The starting design is a 114-residue nanobody that sits against a strand and a neighbouring loop of its target, a TFIIB-type zinc ribbon-containing protein. All structures and binding outcomes described here are computed, not measured.

Target sequence: MGNKKSGDDGELEVCKLVDCPNCGKELMLLPPNYPLYDIQCTGCSFRAQVKTNNSKPKTVVFGAGWQIMDKVLKSGFMVPSLFLNFKWEEKGVEKQEIRFYPFVPKKNLHKYKLSETARRANYWMFRYIGMDTLPYFEVYKK

Starting binder sequence: DVQLQESGGGLVQAGGSLRLSCAASGSDGRINNMGWWRQAPGKEREFVARIWFPDRTILADSVKGRFTISIDSAENTLALQMNRLKPEDTAVYYCFAKLGRLYWGQGTQVTVSS

Structure prediction before any mutation:
Amino acid sequence: MGNKKSGDDGELEVCKLVDCPNCGKELMLLPPNYPLYDIQCTGCSFRAQVKTNNSKPKTVVFGAGWQIMDKVLKSGFMVPSLFLNFKWEEKGVEKQEIRFYPFVPKKNLHKYKLSETARRANYWMFRYIGMDTLPYFEVYKK
Amino acid sequence: DVQLQESGGGLVQAGGSLRLSCAASGSDGRINNMGWWRQAPGKEREFVARIWFPDRTILADSVKGRFTISIDSAENTLALQMNRLKPEDTAVYYCFAKLGRLYWGQGTQVTVSS
């Protein structure tokens, strides 16, 4: 199972470890291929994206395809709220930190083109940048 | 790791006011899930108040209208303003924070004399 499967495991993990930041009820997965969002609250309208990194907390995190995000921004919708799920190991001890960003400004999205043309030409991606400068909540610590 | 330090407890006359504080340390970011429980002598621990991001508060029925919970997210400092105190409010007050696990302070004594 590739990186997509690893990301799915991280989404479920956030649902299990973190209560809804809006109402405190349980979070659950959205269907595969659901646009824009990965998880939703079982008790209110909260939805969010999840990104899992096997690293200490970073200020630059890979996102996803730009086309859907571009549509969101052009339609006047807000960038989705974001959970960053960082997992790493120190001296044989597993560590984990989940950060919740209720608001991600457009300026924190960096669009880039895939460097290898083996994929489609003009395929655009984005990454989250400058995440250390944004307010966030530490919602899980291990 | 995450550590909670309560302050502001003490002795007060019935009808008076106290403000409890809880300072959280050991977190790299803001904490959005904090609150207070209390335990009176010979009684089970009882929920008092909880604050939840973004501005949601939940108070026990016994303290609604008298107590106010707030948080300074920049300082990770939780406060409980307790007004119109009654002898029934006498208890050890414990701060908690939830970051997956629950973290508890050591407690601060509030005594309300008749």

Residues are numbered sequentially along each chain, not by an antibody scheme. The binder's CDR1 runs along target strand residues Y136 to K141, making backbone hydrogen bonds. CDR3 pairs with the backbone of target V139 and K141, and its K98 forms a salt bridge with target D19. In CDR2, W52 rests on the target loop spanning C20 to G24, while F53 meets a hydrophobic patch of target P21, F100, P102 and F137. Each mutant is built from the best design so far, the incumbent, and compared with it.

The first mutant, S27Y+I31Y+W52K, is predicted to underperform the starting design by a wide margin. It gives up binder S27's hydrogen bond to target E138 and the tryptophan that covers target N22, C23 and G24, while enlarging binder I31, which only grazes target F137. No reliable pose emerges, so the new contacts are unknown and no single mutation can be blamed.

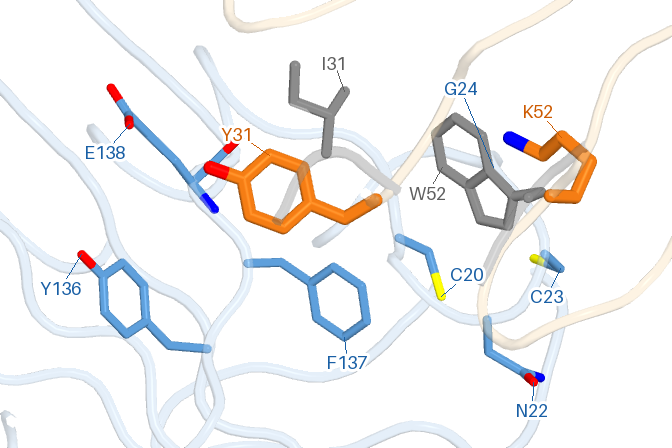
W52K and I31Y laid onto the earlier pose near target C20, N22 to G24 and Y136 to E138, with old side chains gray, new ones orange and target residues blue. Only one of the repeated predictions is pictured each time, with dashes for its possible hydrogen bonds; the description keeps to bonds found in a majority of the models.

What W52I+L99A does is sharply reduce predicted binding. Both mutations shrink a side chain that lies against the target, W52 on the loop and L99 on target E138 and Y140. Lost packing is a plausible cause, although this mutant cannot be placed with confidence either.

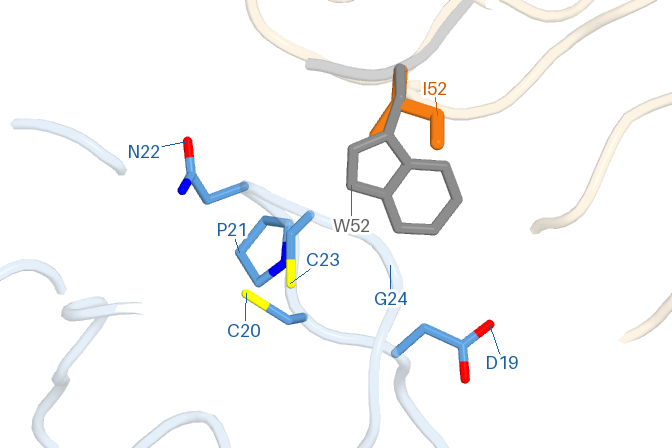
W52I laid onto the earlier pose beside target residues D19 to G24.

The pair R50H+K98R lowers predicted affinity. Binder R50 only brushes target D19, and H50 finds no lasting partner. R98 keeps the salt bridge that lysine makes with D19, so the contacts do not readily explain the decline.

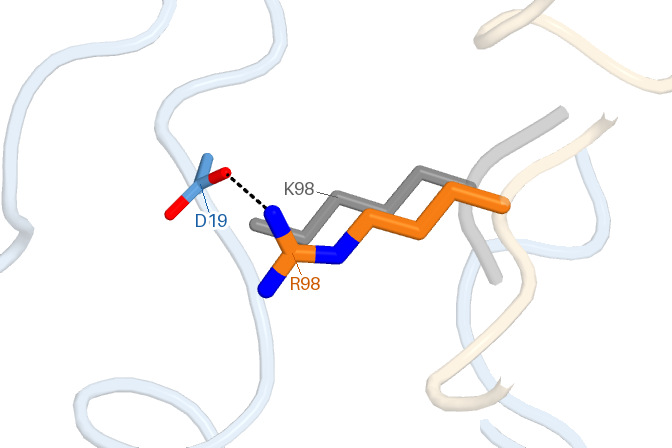
K98R beside target D19.

With D28S, predicted binding improves, and this mutant becomes the incumbent. The aspartate holds a negative charge close to target E97 and E138. Serine keeps the backbone hydrogen bonds to target Y136 and E138 and adds side-chain bonds to E97, Y136 and E138. The likely benefit is that a small, neutral donor replaces charge repulsion. Elsewhere, binder V2 settles against target K141, while binder F53 leaves target P21.

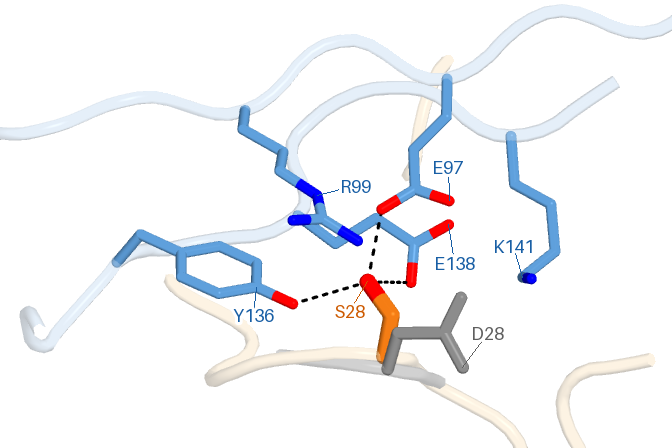
D28S among target E97, R99, Y136, E138 and K141.

Carrying G26S, the binder is expected to be much weaker than the incumbent. Glycine lightly touches target K141, whereas serine holds no stable contact. The pose shifts, and although new polar contacts form, binder S27 and S28 lose their hydrogen bonds to target E138 and E97, respectively. CDR1 may depend on a backbone shape that glycine adopts more easily.

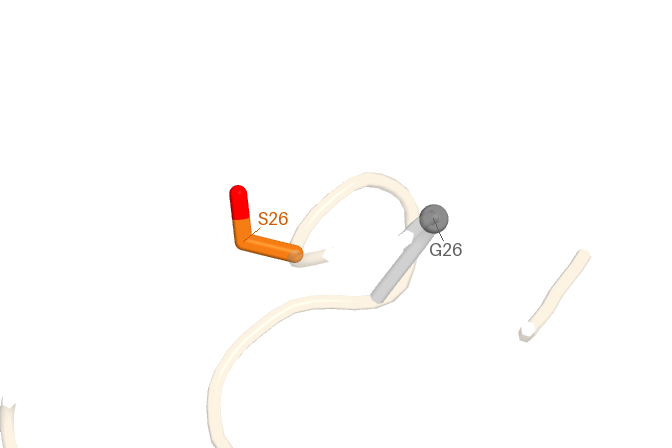
G26S, with the old binder laid onto the new pose.

The mutant G29A+G100P+Y103F falls far below the incumbent in the predictions. All three original residues make only glancing contacts. In a shifted pose, A29 lies against target Y140 and K142, P100 meets target L17, and F103 has no regular partner. The same serine bonds to target E138 and E97 disappear. Restricting the two glycines may reshape the loops, but the individual effects cannot be separated.

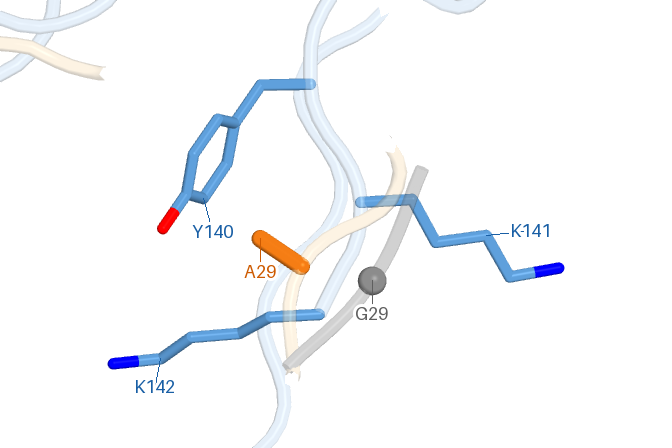
G29A near target Y140, K141 and K142, with the old binder laid onto the new pose.

What R30M+W52F does is boost predicted binding, and both mutations are carried forward. M30 retains arginine's backbone pairing with target Y136 and E138, and extends its packing from target F137 to P135 and Y136 as well. F52 still covers target C23 and G24 but lacks tryptophan's hydrogen bond and packing at N22. Binder N32 also gains a bond to the backbone of target P21. Methionine plausibly suits this nonpolar stretch, though either mutation could supply the gain.

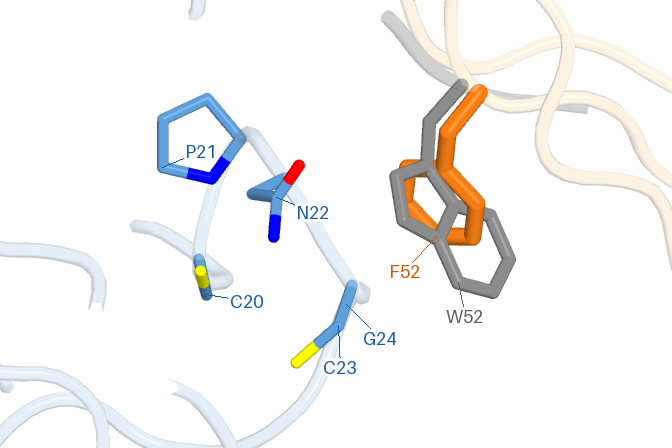
W52F against target residues C20 to G24.

The combination S27Y+N32M+F53V greatly lowers predicted affinity. Y27 loses serine's hydrogen bond to target E138. M32 reaches target P21, F100 and F137 but forfeits asparagine's bond to the P21 backbone, while V53 touches F137 as phenylalanine does. The added hydrophobic contact apparently does not repay what is lost.

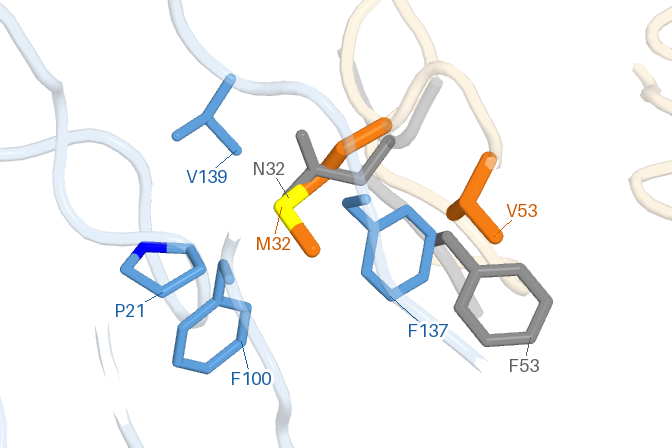
N32M and F53V near target P21, F100, F137 and V139.

With S27N alone, predicted binding deteriorates severely. Asparagine can donate hydrogen bonds, yet here it only skims target E138, to which serine bonds. Tyrosine misses the same bond, suggesting that the site needs a hydroxyl at serine's short reach.

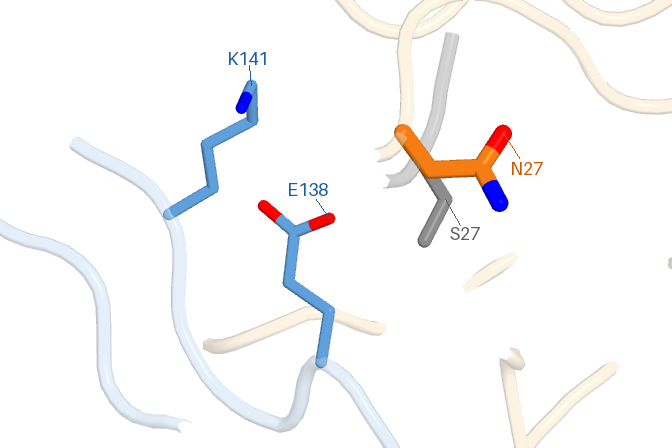
S27N beside target E138 and K141.

Carrying P54L+L99I, the binder is expected to be about as strong as the incumbent, which stays in place. Neither residue at binder position 54 engages the target consistently. I99 preserves the backbone bond to target K141 and spreads its packing from target E138 to V139 and Y140. Another aliphatic side chain thus seems tolerated, but extra contacts need not bring a gain.

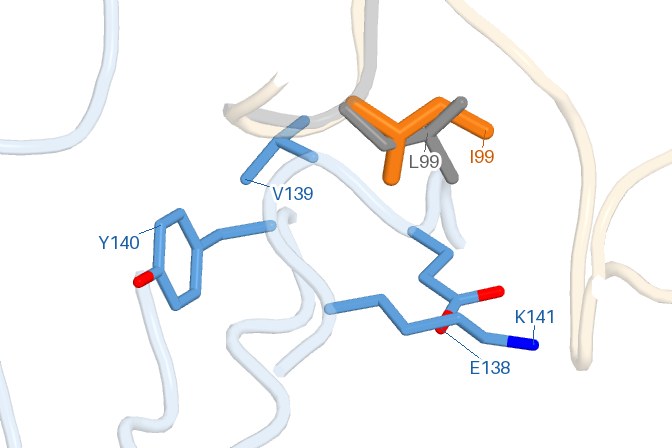
L99I along target residues E138 to K141.

The mutant N32S+L99F is predicted to perform far worse than the incumbent. It shortens binder N32, which bonds to the backbone of target P21 and leans on F137, and replaces the leucine beside target E138 with an aromatic ring. Either could disturb the fit, but without a dependable pose the cause remains open.

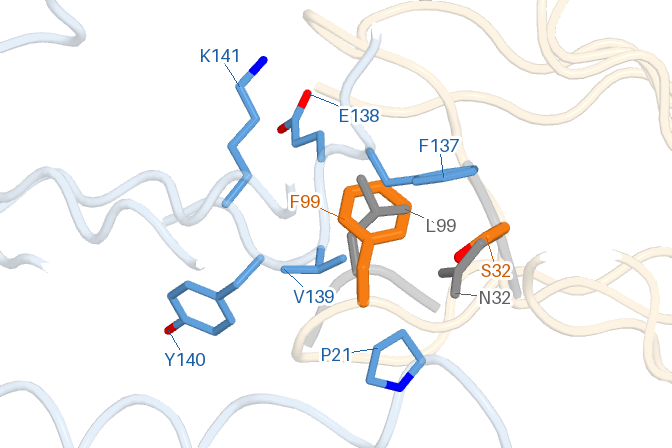
L99F and N32S with target P21 and F137 to K141.

What F53M+P54L+I58M does is strengthen predicted binding, making this mutant the incumbent. Where F53 rests only on target F137, M53 also reaches target P21, F100 and P102. L54 now meets F137 too, binder R56 gains a hydrogen bond to target N22, and binder position 58 has no persistent contact before or after. Flexible methionine may fit the hydrophobic patch better than a rigid ring, though no mutant tests it alone.

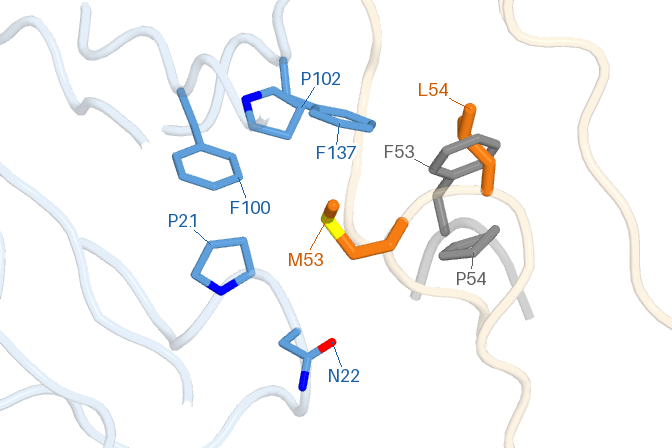
F53M and P54L near target P21, N22, F100, P102 and F137.

The reversion S28D lowers predicted affinity steeply. The backbone hydrogen bonds survive, but serine's side-chain bonds vanish and a negative charge returns beside target E97 and E138. A new salt bridge to target R99 apparently cannot compensate, which supports the earlier reading of this site.

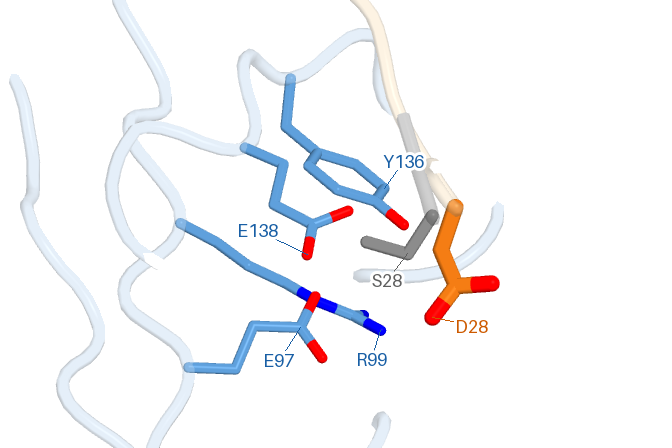
S28D among target E97, R99, Y136 and E138.

With G100W, modelled binding deteriorates greatly. In this incumbent, the glycine backbone bonds to that of target V139. Tryptophan spreads over target E138 to K141, but that bond is lost, as is the packing of binder V2, S28 and N32 against target K141, Y136 and P21, respectively. Its bulk probably prevents the close approach that backbone pairing requires.

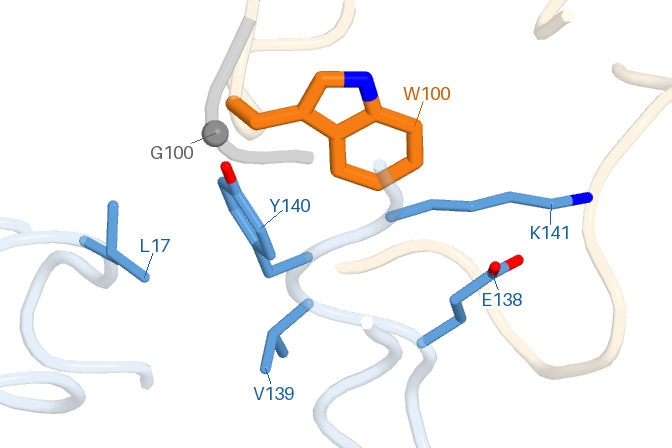
G100W near target L17 and E138 to K141.

Carrying S28R, the binder is expected to be weaker than the incumbent. Arginine forms a salt bridge with target E97 and keeps the backbone bonds, but gives up serine's hydroxyl bonds and its packing against target Y136. The penalty is smaller than for aspartate, suggesting that charge matters here but cannot replace serine's close fit.

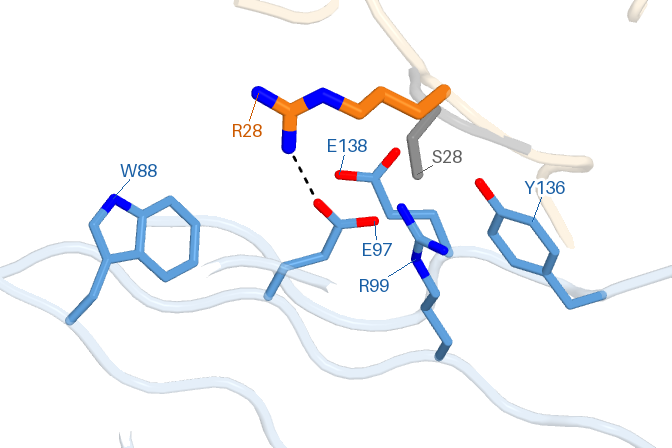
S28R among target W88, E97, R99, Y136 and E138.

The mutant S28D+G29A+M30R is predicted to trail the incumbent badly. D28 and A29 make no sustained contact, and R30 merely grazes target E138, so this segment loses its backbone bonds to target Y136 and E138 and its packing along P135 to F137. S28D is costly by itself. Because D28 and R30 both make those backbone bonds in the starting design, G29A may add to the disruption.

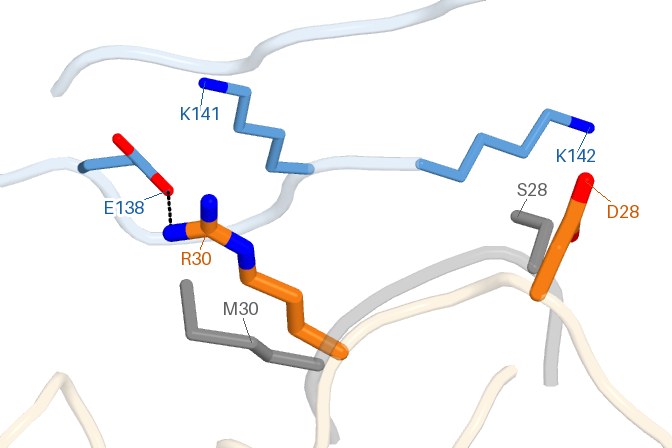
M30R and S28D with target E138, K141 and K142, the old binder laid onto the new pose.

What R56H+L99Q does is greatly reduce predicted binding. H56 keeps a hydrogen bond to target N22 but loses arginine's packing there and its bond to the N22 backbone. Q99 lies along target E138 to Y140 and bonds to the E138 backbone, yet no longer pairs with target K141. Either loss could contribute, and neither mutation is kept.

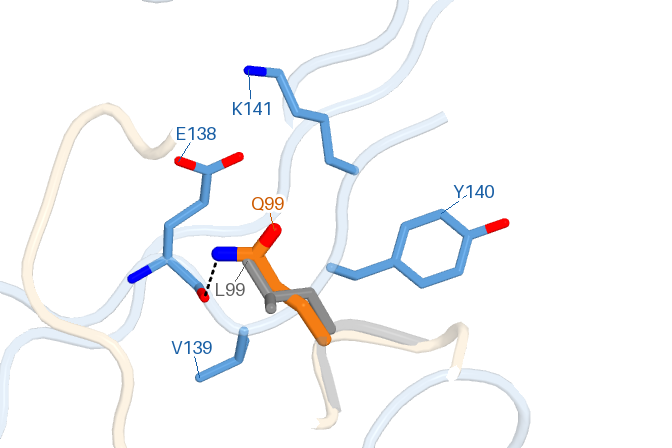
L99Q along target residues E138 to K141.

The best design overall carries D28S+R30M+W52F+F53M+P54L+I58M. It is predicted to bind far better than the starting design, and its interface is modelled with confidence.

Final binder sequence: DVQLQESGGGLVQAGGSLRLSCAASGSSGMINNMGWWRQAPGKEREFVARIFMLDRTMLADSVKGRFTISIDSAENTLALQMNRLKPEDTAVYYCFAKLGRLYWGQGTQVTVSS

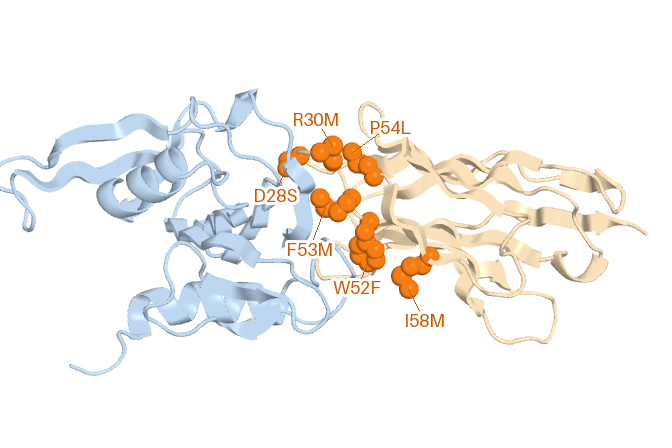
The whole final complex, with the target pale blue, the binder pale orange and side chains that differ from the start as orange spheres.

Against this target, the predictions favor a binder that hydrogen-bonds through its backbone along target Y136 to K141, using binder positions 26, 28, 30, 99 and 100. Beside the target's acidic E97 and E138, they favor small, neutral hydroxyls at binder positions 27 and 28. Nonpolar side chains appear to suit the surface around target F137, with methionines at binder positions 30 and 53 and leucine at 54, although these are tested only in combinations. The preferred design holds the target's D19 to G24 loop with an aromatic residue at 52, hydrogen bonds from N32 and R56, and a salt bridge from K98. Binder position 99 appears to accept leucine or isoleucine.

The predictions disfavor charge at binder position 28, especially negative charge, and longer side chains at 27. They also argue against replacing the glycines at 26 and 100, and less certainly at 29. Added packing or a new salt bridge is generally a poor trade when it costs the hydrogen bonds along the target strand.